A phenylalanine at the very end of the target sequence marked the binding site, alongside a loop tyrosine, an isoleucine and several aspartates. The target was a cytoplasmic protein from Gammaproteobacteria, and the binder was a helical minibinder of 69 residues. All structures and binding outcomes were computed, with nothing measured experimentally.

Target sequence: MENVEKAHGHSANHRREIEKSEICGCFYCLSIFTPKEIVDWCDVYADEVGGLKYGHTAICPKCSIDSVLGSDSGYQITRDFLSQMNSRWF

Starting binder: SINEVKELFLNIAETMPKGSEMGRELQEIVEEVKRAKTASELRRIFEAAAAESKSDHGRRFFERLARKL

Co-folded model of the target and the binder:
Amino acid sequence: MENVEKAHGHSANHRREIEKSEICGCFYCLSIFTPKEIVDWCDVYADEVGGLKYGHTAICPKCSIDSVLGSDSGYQITRDFLSQMNSRWF
Amino acid sequence: SINEVKELFLNIAETMPKGSEMGRELQEIVEEVKRAKTASELRRIFEAAAAESKSDHGRRFFERLARKL
């Protein structure tokens, strides 16, 4: 059984991880989608001194909640795991 | 638009489990959101909710709704 506590740390400030992922899932609405379907981001700040500001946390394109995991996190993006995450965090 | 933001809020407020921290926070402001008539009024409601939120998911949601206004 994968650790839902640790996986939650991979649901925010994770833009690079999401962009490297082959598949993403939402643990609020349980949708599974590709990273390119993500059109909205929150947690806007600059990565480095003087750098461009951009969003660092993915927003689910289906339900608008900040509950997205990417496969590059090392957690399996399956309905079963997303459901376990849903039960713990919602 | 104000109506689009209200609709997004009300839909999530209806569907999120009321026993969850975020669900409870959403329920607490449903009536204020329905009554708000201007973008400024609605933005202030969400800004206050974000400041008072006890969950990161709630805080992010309220902050994002405020920014859309």

Initially, binder Leu8, Ile12 and Phe61 rested against target Ser64 or Ile65, and a binder loop reached target Tyr28 and Phe90. Binder His57, Arg60 and Arg64, on helix 4, faced the aspartates. Each round altered the baseline, meaning the best binder so far.

## Round 1

With leucine 8 to arginine and glutamate 52 to lysine, the modelled complex seemed much more loosely bound. Arg8 only grazed target Ser64, where leucine had packed, and binder Arg60 stopped packing against target Cys42. Position 52 had no lasting contact either way, although its effect was not isolated.

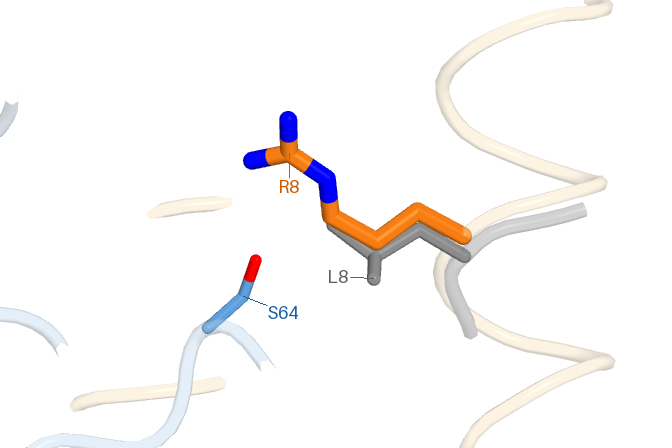
Leucine 8 to arginine beside target Ser64, with the old side chain gray, the new one orange and the target blue. Dashes in these pictures mark polar contacts in a single prediction; some don't hold up in repeat predictions, and the text doesn't count them.

## Round 2

Bearing isoleucine 12 to proline and methionine 16 to lysine, the binder was predicted to bind far less strongly. Ile12 had covered target Ile65, and Met16 target Tyr28 and Phe90. The variant could not be placed reliably, but proline may have disrupted helix 1 while lysine brought charge to an aromatic patch.

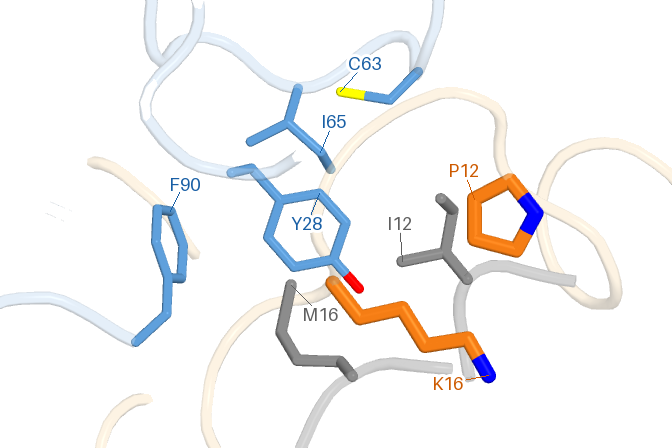
Isoleucine 12 to proline and methionine 16 to lysine, overlaid on the earlier pose, near target Tyr28, Ile65 and Phe90.

## Round 3

Changing leucine 8 to isoleucine weakened predicted affinity. Packing against target Ser64 dwindled to a marginal contact. Both side chains are hydrophobic, so their different branching probably mattered.

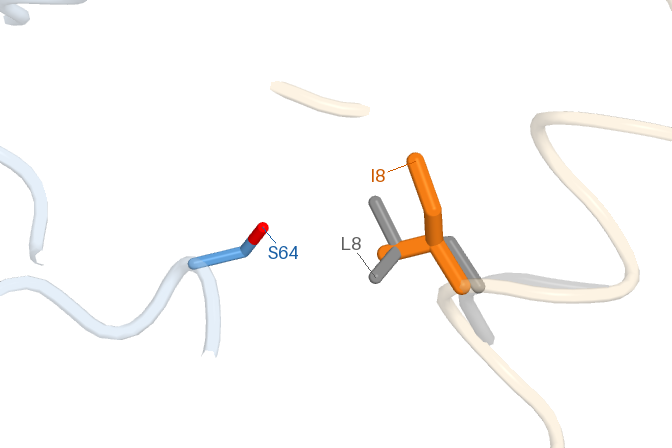
Leucine 8 to isoleucine beside target Ser64.

## Round 4

The expected effect of aspartate 56 to arginine and histidine 57 to methionine was much weaker binding. Asp56 had only brushed target Asp66, whereas His57 had hydrogen-bonded to target His8 and Asp66 and lain against target Phe27 and Phe90. No dependable pose emerged, possibly because methionine could not replace that polar ring.

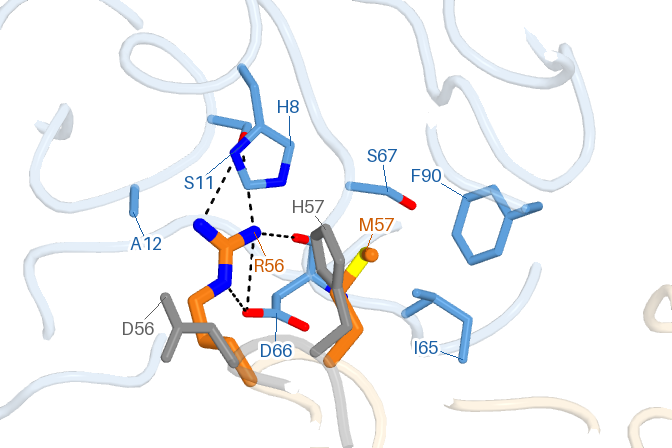
Aspartate 56 to arginine and histidine 57 to methionine near target His8, Asp66 and Phe90.

## Round 5

With glutamate 4 to arginine and isoleucine 12 to alanine, the modelled complex seemed more tightly bound, and it became the baseline. Position 4 made no persistent contact before or after. Position 12 exchanged packing against target Ile65 for a backbone hydrogen bond to target Tyr28.

Binder Asn11, Glu21 and Met22 gained contacts with target Lys62, Phe90 and Tyr28, respectively, while binder Leu8 lost its packing and Thr15 and Met16 their hydrogen bonds. The smaller alanine may have let the interface resettle, although Arg4 could also have contributed.

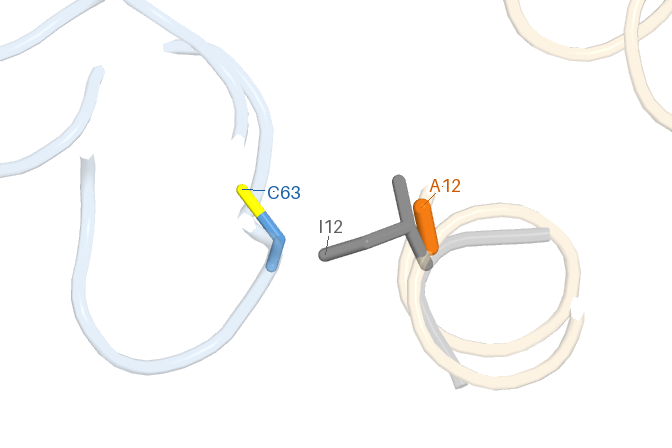
Isoleucine 12 to alanine near target Cys63, with the old binder overlaid on the new pose.

## Round 6

Bearing the arginine 60 to glutamine substitution, the binder was predicted to bind far less strongly. Arginine had formed salt bridges with target Asp43 and Asp66, but neutral glutamine scarcely reached Asp66. This acidic pair appeared to need a positive partner.

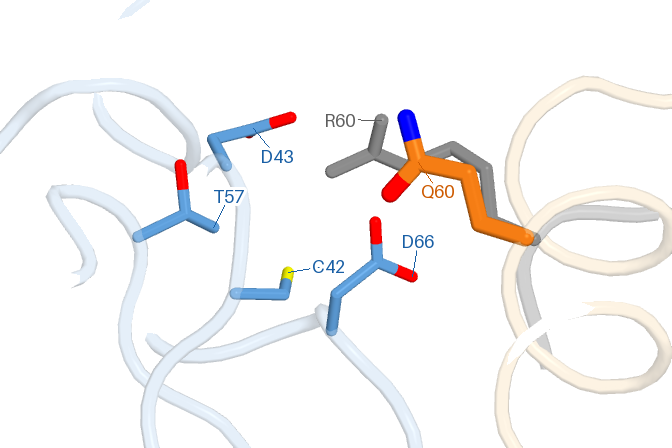
Arginine 60 to glutamine near target Asp43 and Asp66.

## Round 7

Changing phenylalanine 61 to tryptophan lowered computed affinity. Tryptophan kept the packing against target Ser64 and Ile65 and added hydrogen bonds to Ser64, while further contacts appeared elsewhere. These gains did not explain the decline.

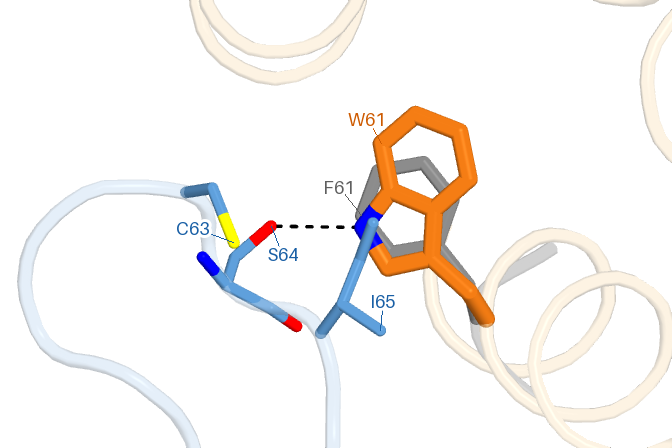
Phenylalanine 61 to tryptophan near target Ser64 and Ile65.

## Round 8

The expected effect of alanine 12 to valine and glutamate 21 to alanine was much weaker binding. Val12 met target Ile65 but lost the backbone bond to target Tyr28, and Ala21 lost the one to target Phe90. Binder Met22 also left target Tyr28 and Ile65. Added bulk at position 12 may have partly reversed the earlier resettling, but neither substitution was tested alone.

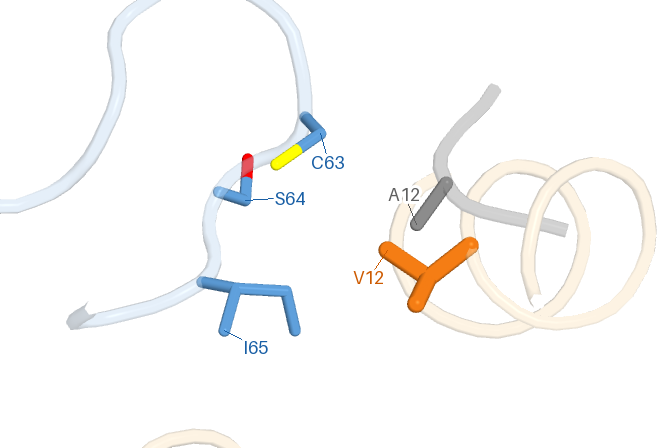
Alanine 12 to valine near target Cys63, Ser64 and Ile65.

## Round 9

With alanine 12 to asparagine and arginine 64 to lysine, the modelled complex seemed far more loosely bound. Ala12 had bonded to target Tyr28, while Arg64 had lain along target Ile59 and bonded to the backbone of target Ser64. The new pose was too uncertain to reveal a cause.

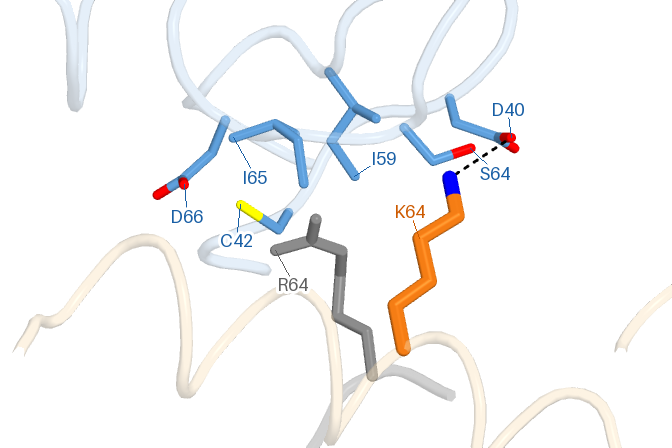
Arginine 64 to lysine near target Ile59, Ser64 and Asp66.

## Round 10

Bearing leucine 8 to glutamine and arginine 64 to lysine, the binder was predicted to bind much less strongly. Position 8 still only skimmed target Ser64. Lys64 stayed against target Ile59 but lost the hydrogen bond to the target Ser64 backbone. Charge alone may not have replaced arginine's guanidinium group, though Gln8 could have shared the blame.

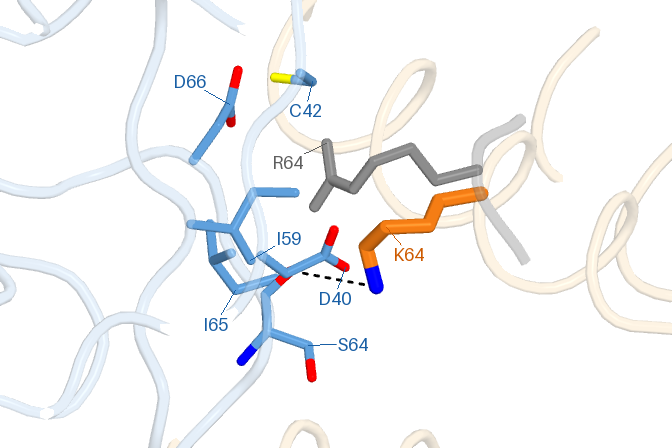
Arginine 64 to lysine near target Asp40, Ile59 and Ser64.

## Round 11

Changing alanine 12 to valine and methionine 16 to arginine sharply weakened predicted affinity. Val12 traded the bond to target Tyr28 for contact with target Cys63. Arg16 kept target Tyr28 but lost Phe90, and the salt bridge from binder Lys68 to target Asp40 disappeared. Valine had now featured in two large declines, neither of which isolated it.

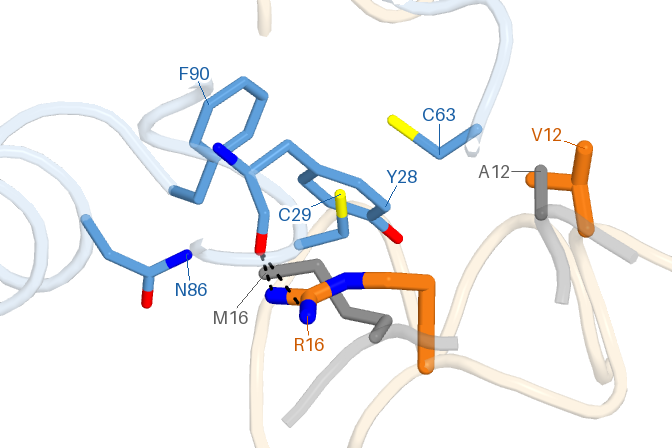
Alanine 12 to valine and methionine 16 to arginine near target Tyr28, Cys63 and Phe90.

## Round 12

The expected effect of arginine 64 to isoleucine was weaker binding. Isoleucine retained contact with target Ile59, but its side chain could not hydrogen-bond to the target Ser64 backbone. The binder shifted, rearranging its bonds to target Tyr28, which suggested that arginine helped hold it in position.

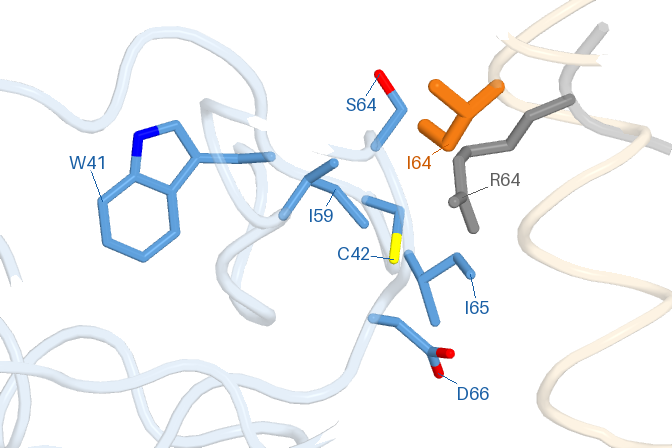
Arginine 64 to isoleucine near target Ile59, Ser64 and Asp66.

## Round 13

With alanine 12 to phenylalanine and methionine 22 to aspartate, the modelled complex seemed more loosely bound. Phe12 replaced a backbone bond with packing against target Tyr28 and Ile65. Asp22 kept none of methionine's contacts with target Tyr28, Ile65 and Phe90, plausibly because a short, charged side chain suited that hydrophobic patch poorly.

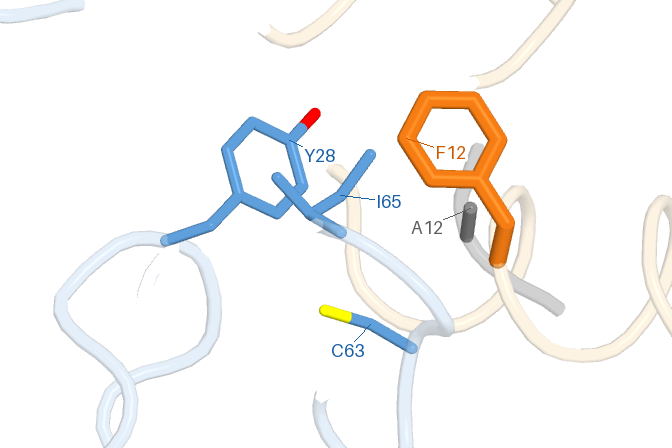
Alanine 12 to phenylalanine near target Tyr28, Cys63 and Ile65.

## Round 14

Bearing lysine 18 to glutamine and histidine 57 to tyrosine, the binder was predicted to bind more strongly, and both substitutions entered the baseline. Neither residue at position 18 held a stable contact. Tyr57 kept the hydrogen bond to target His8, lost those to target Asp66, and added target Ser67 to its packing partners Phe27, Asp66 and Phe90.

Binder Arg64 gained a salt bridge to target Asp66, while binder Asn11 and Ala12 lost their hydrogen bonds. The larger ring may have filled the site better, although its contribution was not isolated.

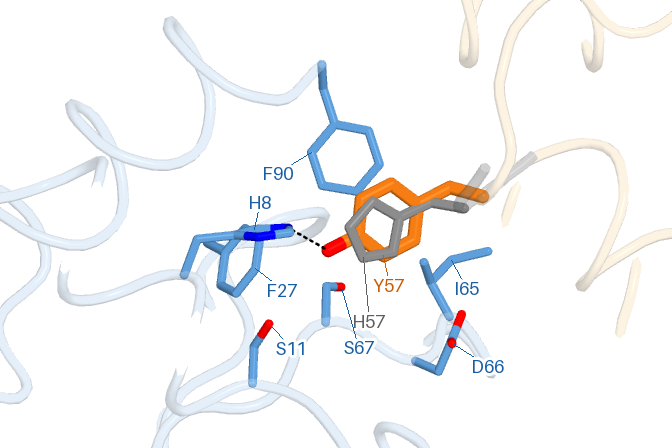
Histidine 57 to tyrosine among target His8, Phe27, Asp66, Ser67 and Phe90.

## Round 15

Changing leucine 26 to histidine and phenylalanine 61 to leucine greatly reduced computed affinity. Position 26 lost its faint contact with target Tyr28, while Leu61 still met target Ser64 and Ile65. Binder Tyr57 lost target Phe27 and Ser67, and binder Arg60 lost target Asp43, suggesting that helix 4 was less well seated.

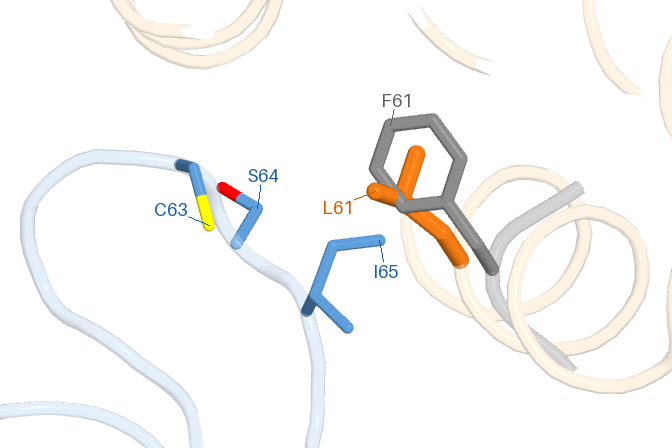
Phenylalanine 61 to leucine near target Ser64 and Ile65.

## Round 16

The expected effect of glycine 23 to lysine and leucine 26 to lysine was weaker binding. Both positions had grazed target Tyr28, and only Lys23 still did. Binder Tyr57 and Arg60 again lost target Phe27 and Asp43, respectively, so the harm may have been indirect.

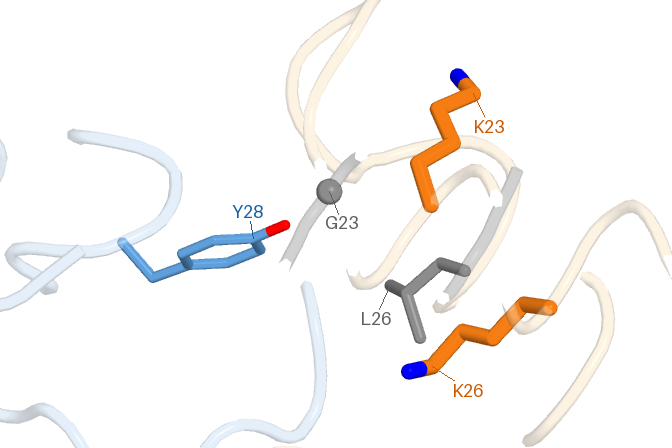
Glycine 23 to lysine and leucine 26 to lysine near target Tyr28.

## Round 17

With tyrosine 57 to glutamate and arginine 60 to histidine, the modelled complex seemed much more loosely bound. No trustworthy pose was found. The substitutions removed the ring lying against target Phe27 and Phe90 and the arginine bridging target Asp43 and Asp66, and glutamate may also have repelled those acids.

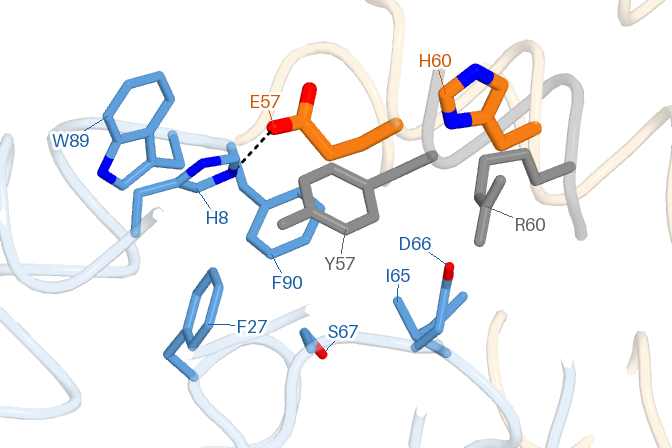
Tyrosine 57 to glutamate and arginine 60 to histidine near target His8, Phe27, Asp66 and Phe90.

## Round 18

Bearing the glycine 19 to serine substitution, the binder was predicted to bind more strongly, and the change was kept. Glycine had made no regular contact, and serine merely brushed target Asn86. Neighboring binder Gln18, however, gained hydrogen bonds to target Ser83 and Asn86. Replacing flexible glycine may have favored a loop shape that presented this glutamine.

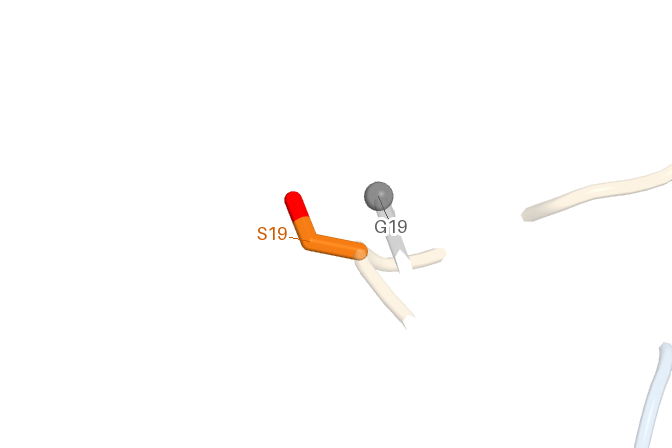
Glycine 19 to serine, with no target residue close enough to be drawn.

## The best design and the target's preferences

The round 18 binder was the best overall and was predicted to bind far better than the start. It carried the new residues Arg4, Ala12, Gln18, Ser19 and Tyr57.

Final binder: SINRVKELFLNAAETMPQSSEMGRELQEIVEEVKRAKTASELRRIFEAAAAESKSDYGRRFFERLARKL

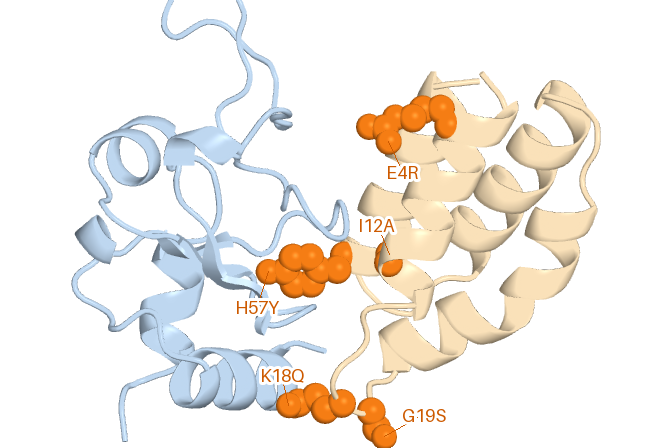
The final complex, with the target pale blue, the binder pale orange and the side chains that differ from the start as orange spheres.

The predictions favored an interface anchored by binder helix 4. It had a hydrogen-bonding aromatic ring at 57, arginine at 60 for target Asp43 and Asp66, phenylalanine at 61 over target Ile65, and arginine at 64 for target Ser64 and Asp66. Binder Lys68 added a salt bridge to target Asp40.

Elsewhere, the favored binder had hydrophobic methionines at 16 and 22 around target Tyr28, a small residue at 12, and a polar Gln18–Ser19 loop reaching target Ser83, Asn86 and Ser87.

The predictions argued most directly against replacing either interface arginine, enlarging binder Phe61 to tryptophan, or placing isoleucine at binder position 8. Paired substitutions also cautioned, less conclusively, against proline or valine at 12, new charges at 16, 22, 23 or 26, and loss of the rings at 57 and 61.